The target is the Mth938 domain-containing protein.

Target sequence: MASPKIASLSWGQMKVQGSTLTYKDCKVWPGGSRAWDWRETGTEHSPGVQPADVKEVAEKGVQTLVIGRGMSEALKVPPSTVEYLEKQGIDVRVLQTEQAVKEYNALVAQGVRVGGVFHSTC

Starting nanobody (numbered sequentially, with no antibody scheme): EVQLVESGGGLVQPGRSLTLSCAASGFSVEPFFMGWYRQAPGKQRELVAAIGYRITYYADSVKGRFTISRDNAKNSIYLQMNSLRPEDTALYYCARSLSLFTGEADVWGQGTQVTVSS

Folding the sequences together gives this model.
Amino acid sequence: MASPKIASLSWGQMKVQGSTLTYKDCKVWPGGSRAWDWRETGTEHSPGVQPADVKEVAEKGVQTLVIGRGMSEALKVPPSTVEYLEKQGIDVRVLQTEQAVKEYNALVAQGVRVGGVFHSTC
Amino acid sequence: EVQLVESGGGLVQPGRSLTLSCAASGFSVEPFFMGWYRQAPGKQRELVAAIGYRITYYADSVKGRFTISRDNAKNSIYLQMNSLRPEDTALYYCARSLSLFTGEADVWGQGTQVTVSS
């Protein structure tokens, strides 16, 4: 399954190819996307993204996982989350969300099996 | 057209060193896992080393002796092989890897022979 492109990004709004939904926070993987609901894992801006937030995407067989840490970079990404992914053989790119979307789409265009989790507000 | 072209193989004595090179064309190596594989006579092809953006992998049989590296400006990957042993004798392939752990790849080079013998 090919990774979907992120079709648009603005403050608090993301659209993903193949989805009729508009997301504030989203998960994407080869063949799909869904809302990233922080209540499922108890995530807050600090201490930040937990292994549980990325587990679903990691399990889809991605080579690379892109983390968009917010438009103002307020969402922290602890080293333990990066280590969790790297121990499974997944490359990780942690970026401000506008840059994360650009990099994610570039990887999609090159044919990389890429997934991501993106935060589109602060 | 995507291509991988290996070079640097040869006959060397045990304990010596050799550097393999792999030049890619038709795609950029930077965003992909790239790997070195080897196949000895009568054995299955095995992943020897792989390199990604932040991570590297080495087979246990080569850890501490082999080093994979990448030069994005030259669109190339390298395998530095030190302390070579007769059991390292194999046809070595460069490949665009799909996974660090399963050895799957979707683009292969032609291979370069490494022979380690007295």
């Amino acid at each position: 399954m090919a990774s979907p492109k992120i079709a648009s990004l603005s403050w608090g709004q993301m659209k993903v190819q193949g989805s009729t939904l508009t997301y504030k926070d989203c998960k994407v993987w080869p063949g799909g996307s869904r809302a990233w609901d922080w209540r499922e894992t108890g995530t807050e801006h600090s201490p930040g993204v937990q292994p549980a937030d990325v587990k679903e995407v990691a399990e889809k067989g991605v080579q690379t996982l892109v983390i968009g840490r917010g438009m103002s970079e307020a969402l922290k990404v602890p080293p333990s989350t990066v280590e969790y992914l790297e121990k499974q053989g997944i490359d990780v790119r942690v970026l401000q969300t506008e840059q994360a979307v650009k990099e994610y789409n570039a990887l999609v265009a090159q044919g990389v099996r890429v997934g991501g989790v993106f935060h589109s507000t602060c | 057209e995507v291509q991988l072209v290996e070079s640097g193989g040869g006959l060397v004595q045990p304990g010596r060193s050799l550097t393999l090179s792999c030049a890619a064309s038709g795609f950029s190596v930077e965003p992909f896992f790239m790997g070195w594989y080897r196949q000895a006579p009568g054995k299955q092809r095995e992943l020897v080393a792989a390199i990604g953006y932040r991570i590297t992998y080495y087979a246990d049989s080569v850890k501490g002796r082999f080093t994979i590296s990448r030069d994005n400006a030259k669109n190339s990957i390298y395998l530095q092989m030190n302390s070579l042993r007769p059991e390292d004798t194999a046809l070595y392939y460069c490949a665009r890897s799909l996974s660090l752990f399963t050895g799957e790849a979707d683009v292969w080079g032609q291979g370069t022979q490494v022979t380690v013998s007295s």

All structures and effects on binding described here are computed predictions, not measurements.

## Variant 1: G52K, I55Y, L100Y

In the binder's CDR2, G52 grazes target D91, while I55 lies against E86, G89, I90 and D91 and makes a backbone hydrogen bond to D91. In CDR3, L100 rests on target G89. The variant ranks far worse than the start and has no reliable pose. Larger side chains may crowd this patch, but no single change can be blamed.

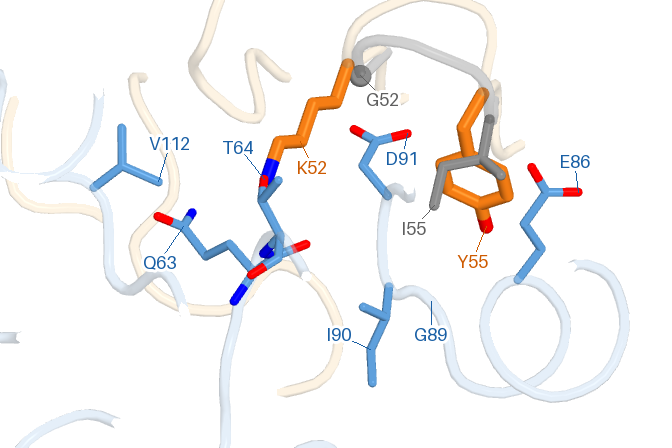
I55Y and G52K laid onto the earlier pose, with old side chains gray, new ones orange, and target residues including E86, G89, I90 and D91 blue. These views use one predicted model apiece and draw its polar contacts as dashes; the description keeps to bonds found in a majority of the models.

## Variant 2: P31H

Binder P31, in CDR1, sits against target Q110 and V112. Histidine ranks worse. It touches L107 and Q110 but leaves V112. Binder S28 gains a backbone hydrogen bond to Q110, while E30 loses its salt bridge to target R93 and I55 its hold on D91. The larger ring probably displaces the loop.

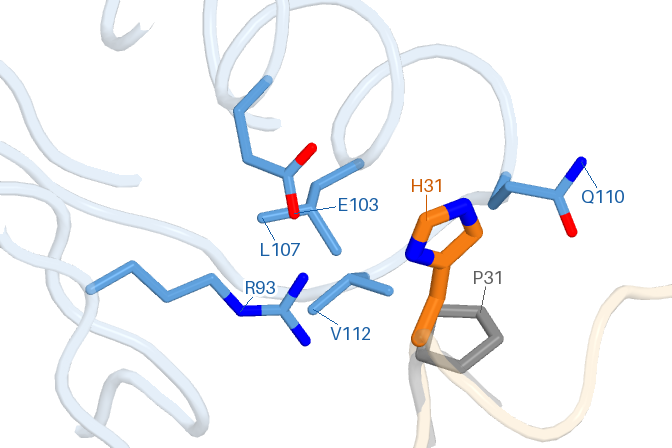
P31H beside target L107, Q110 and V112.

## Variant 3: P31L

Leucine replaces the same proline over target Q110 and V112, and also ranks worse than the start. It too trades V112 for L107, and binder E30 again parts from target R93. Since polar and nonpolar replacements behave alike, size or shape is the likelier problem.

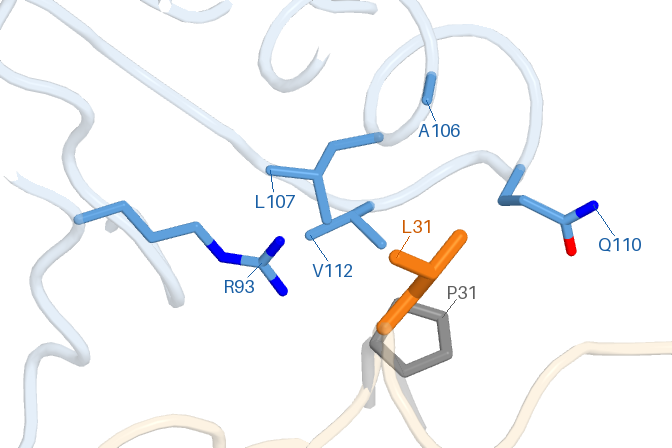
P31L with target A106, L107, Q110 and V112.

## Variant 4: Y53R

In CDR2, Y53 leans on target D91 and R93, with a backbone hydrogen bond to D91. Arginine ranks better, and this becomes the running best. R53 forms a salt bridge with D91 and hydrogen bonds to the target's V92 backbone. These polar contacts apparently outweigh lying against the positive R93 and losing both binder E30's salt bridge and the CDR2 backbone bonds to D91.

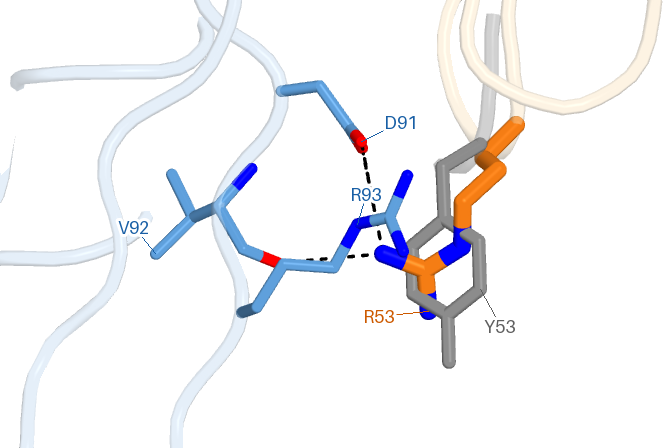
Y53R against target D91, V92 and R93.

## Variant 5: S99N

S99, in the binder's CDR3, has no lasting contact with the target. With asparagine, the design ranks far worse than the running best, and no dependable complex emerges. The contacts do not explain this, though serine may support the loop's shape.

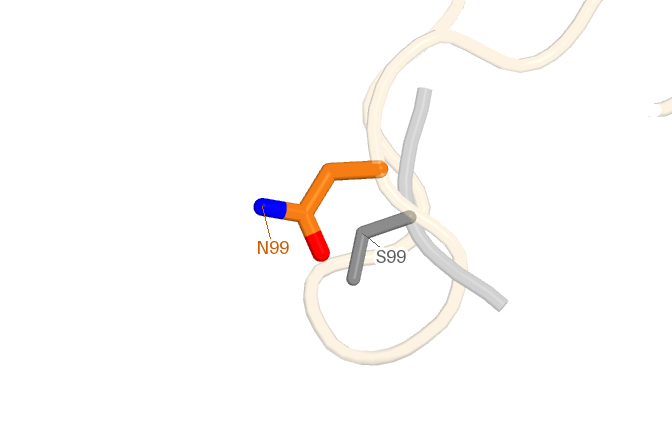
S99N, with no target residue near enough to draw.

## Variant 6: P31I, R53Y, T56K

Binder P31 now touches target V112, R53 engages the D91–R93 strand, and T56 has no steady partner. Together the changes rank far worse. I31 reaches target L107, Q110 and V112 and makes a backbone hydrogen bond to Q63, Y53 resumes its original contacts, and K56 finds none. Undoing the arginine probably contributes, but the effects cannot be separated here.

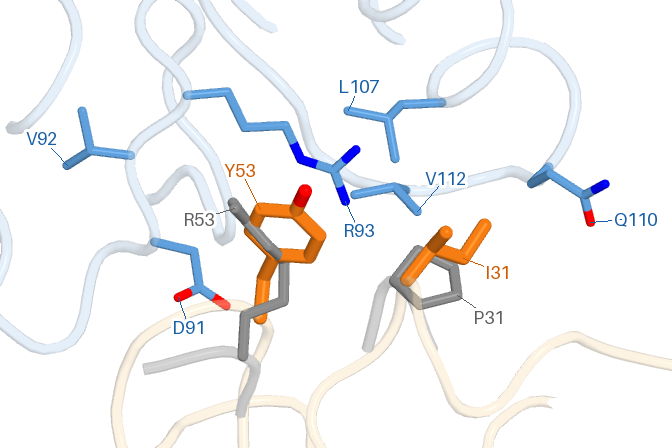
P31I and R53Y with target D91, R93, L107, Q110 and V112.

## Variant 7: R53K

This change keeps the positive charge of binder R53, which pairs with target D91 and bonds to the V92 backbone. Lysine ranks worse. Both interactions disappear while the charge stays near target R93, although CDR2 regains backbone bonds to D91. Arginine's reach and branched hydrogen-bonding tip seem to matter beyond charge alone.

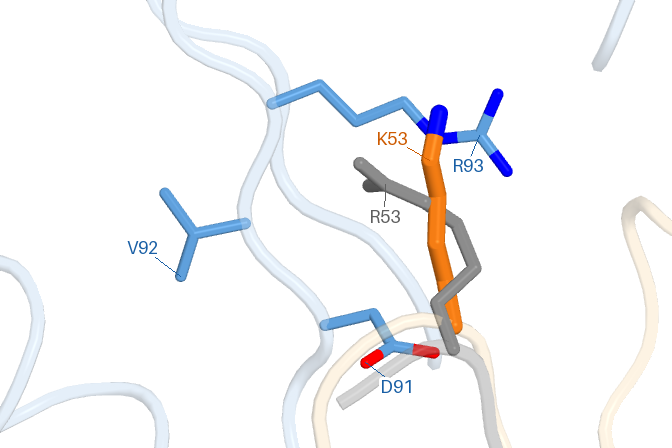
R53K next to target D91, V92 and R93.

## Variant 8: P31W

Tryptophan takes the place of the binder proline resting on target V112. The result ranks far worse and cannot be placed reliably on the target. Taken with histidine and leucine, this suggests there is little room at position 31.

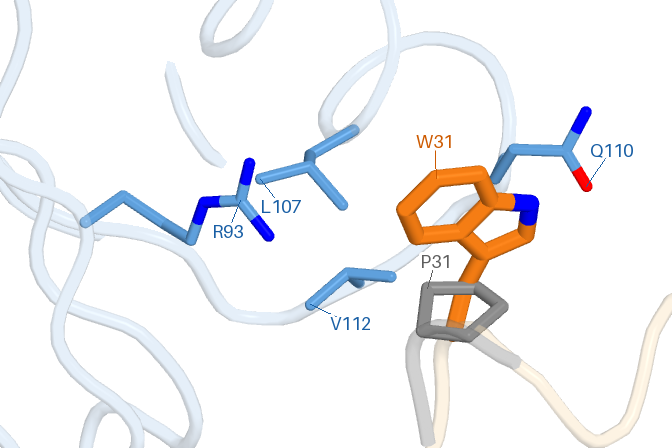
P31W with target R93, L107, Q110 and V112.

## Variant 9: F32I

Binder F32 covers the target loop at G111 and V112. Isoleucine ranks far worse, leaving no trustworthy pose. A flat ring can lie across the backbone that a glycine leaves exposed, and a shorter, branched side chain probably cannot do the same job.

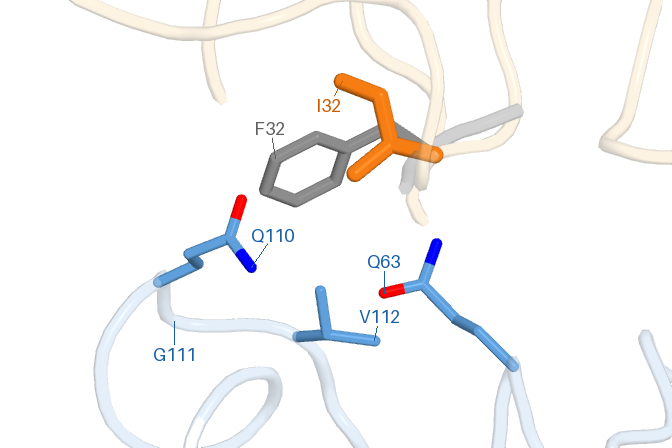
F32I laid onto the earlier pose, near target Q63, Q110, G111 and V112.

## Variant 10: Y57K

Y57, in the binder's CDR2, makes no steady target contact. Lysine ranks about the same, so the running best is unchanged. K57 finds no partner either. The salt bridge from binder R53 to target D91 drops out, which suggests that it is not the whole of arginine's advantage.

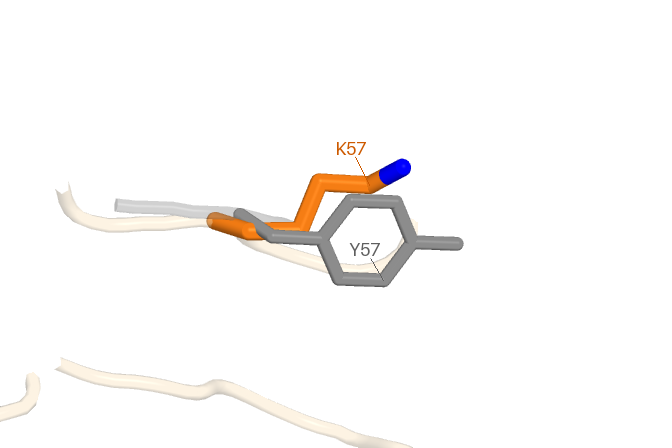
Y57K, with no target residue within drawing range.

## Variant 11: P31V, Y57K, F101K

Binder P31 contacts target V112, Y57 has no regular partner, and F101 in CDR3 lies on target Q88 and G89. This combination ranks better, and all three changes carry forward. V31 keeps V112 and adds L107 and Q110, while K101 hydrogen bonds to Q88 and K57 stays free. Since Y57K alone is neutral, the gain plausibly comes from valine's compact fit, the new polar contact, or both.

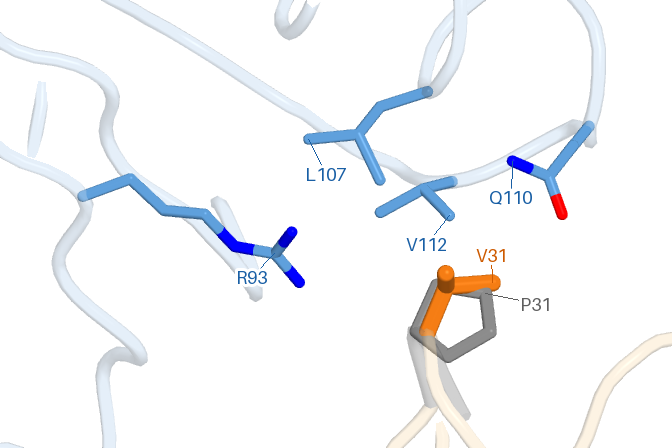
P31V among target R93, L107, Q110 and V112.

## Variant 12: T56K

Binder T56, which has no consistent target contact, now changes alone. The variant ranks worse than the new running best. K56 gains no partner, and binder R53 loses its salt bridge as R53 and R54 form backbone bonds to target D91. Another positive charge in an already basic CDR2 may shift the loop.

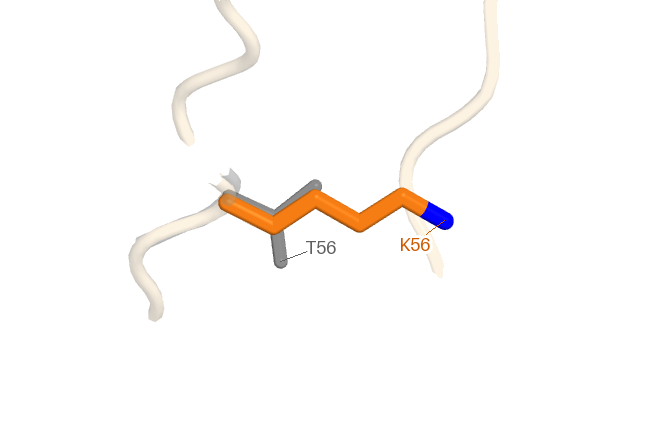
T56K, with no target residue close enough to show.

## Variant 13: L98W

L98, in the binder's CDR3, only brushes target Q63. Tryptophan here ranks worse. It reaches target G61 and R113, but binder I55 comes off E86 and L100 off G89, and backbone bonding to Q63 passes from S97 to V31 and F33. The large ring may tip the binder away from its established contacts.

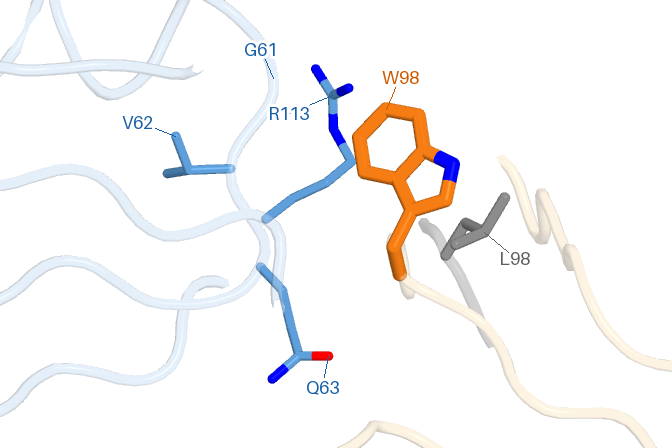
L98W beside target G61, V62, Q63 and R113.

## Variant 14: F33H, I55N, K101T

Binder F33 sits on target Q63 and D91, I55 covers E86, G89 and I90, and K101 hydrogen bonds to Q88. The trio ranks worse. H33 keeps its neighbors and adds a hydrogen bond to D91, but N55 and T101 hardly reach the target, and R53 loses its salt bridge. Thinner packing along target E86–I90 is a likely cost, though no change is isolated.

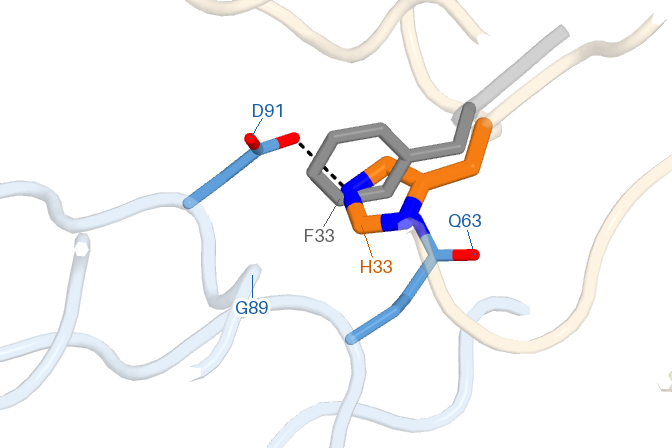
F33H with target Q63, G89 and D91.

## Variant 15: R54S, S97G, L98D

Binder R54 forms a salt bridge with target E86, S97 makes a backbone hydrogen bond to Q63, and L98 skims Q63. This variant ranks far worse. S54 hydrogen bonds to E86, D91 and the V92 backbone, D98 meets target R113, and G97 scarcely contacts Q63. The salt bridges from binder positions 53 and 54 are gone, which may explain the drop, as may a CDR3 loosened by glycine.

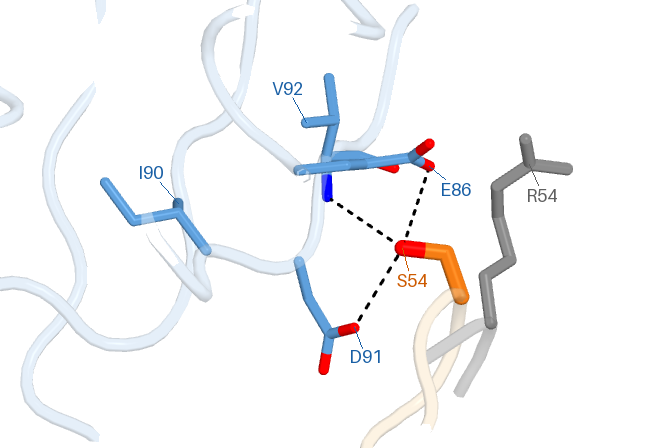
R54S near target E86, I90, D91 and V92.

## Variant 16: V31I

Binder V31 nestles against target L107, Q110 and V112, and isoleucine is one carbon larger. It ranks worse. I31 loses L107 and gains a backbone bond to Q63, while binder S97 loses its own. Even this much extra bulk seems to alter how CDR1 sits.

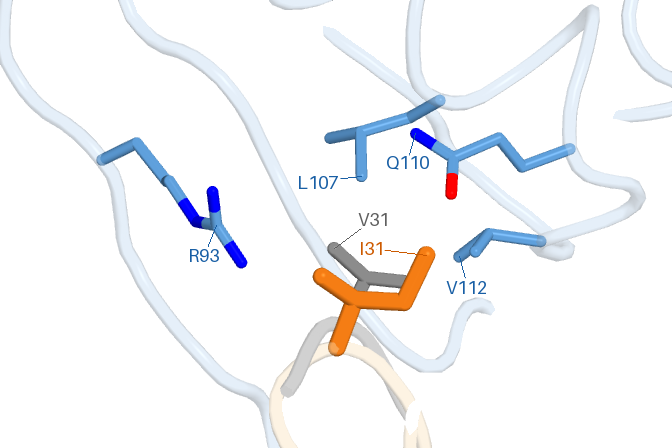
V31I with target R93, L107, Q110 and V112.

## Variant 17: F33A, I55F, L98N

Binder F33 contacts target Q63 and D91, I55 spans E86, G89 and I90, and L98 lightly touches Q63. The design ranks far worse, with no credible pose. Removing the ring at 33 could leave a gap and adding one at 55 could crowd the surface, but neither is tested alone.

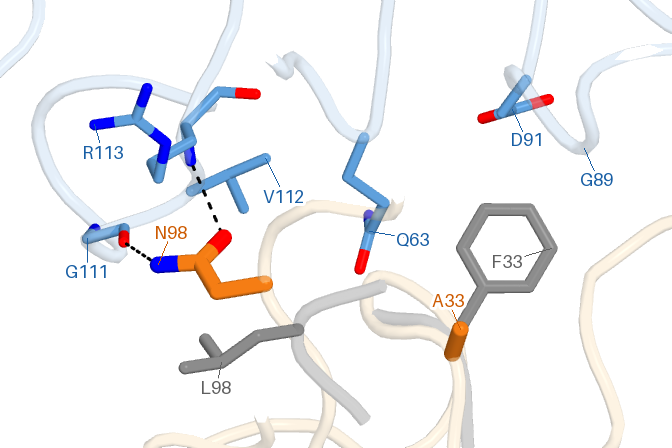
L98N and F33A with target Q63, G89, D91 and R113.

## Variant 18: S97V

S97, in the binder's CDR3, has a backbone hydrogen bond to target Q63. Valine ranks better and is kept. V97 itself only grazes Q63, but binder V31 now makes a backbone bond there and F33 extends to target G89, while K101 stops packing against Q88. The benefit looks indirect, perhaps from a branched side chain steadying the loops.

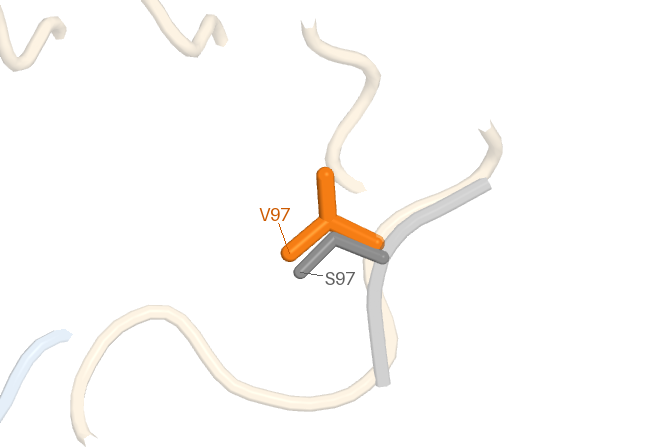
S97V, with no target residue near enough to appear.

## The overall best and what the target favors

Variant 18 is the overall best. It carries P31V, Y53R, Y57K, S97V and F101K, ranks far better than the start, and has a confidently predicted interface.

Final sequence: EVQLVESGGGLVQPGRSLTLSCAASGFSVEVFFMGWYRQAPGKQRELVAAIGRRITKYADSVKGRFTISRDNAKNSIYLQMNSLRPEDTALYYCARVLSLKTGEADVWGQGTQVTVSS

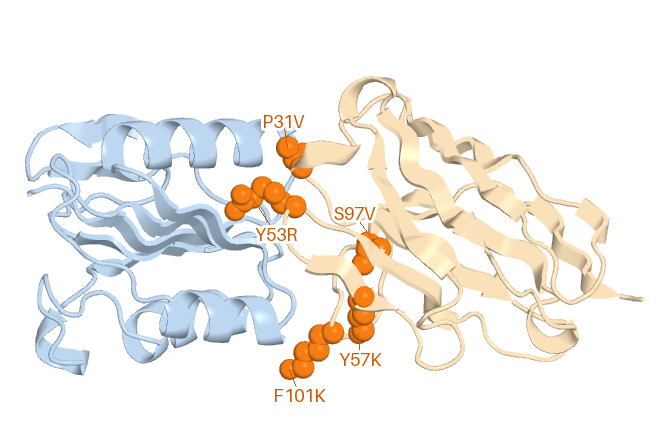
The whole final complex, with the target pale blue, the binder pale orange and side chains that differ from the start as orange spheres.

The predictions favor a hydrophobic CDR1. Compact valine at 31 fits target L107, Q110 and V112, the ring of F32 covers G111 and V112, and F33 lies over Q63, G89 and D91.

In CDR2 they favor arginine at 53 over tyrosine or lysine. It bonds to the target's V92 backbone and lies along R93, while its D91 salt bridge comes and goes and is not among the final contacts. Binder R54 pairs with target E86, and aliphatic I55 covers E86 and G89. In CDR3, valine is preferred to serine at 97, L100 rests on target G89, and lysine is accepted at 101. The evidence for binder positions 33, 54, 55, 100 and 101 is less direct, since they change only in combinations.

The predictions argue against side chains larger than valine at binder position 31, losing the ring at 32, lysine at 56, tryptophan at 98 and asparagine at 99, even though positions 56 and 99 make no steady contact with the target.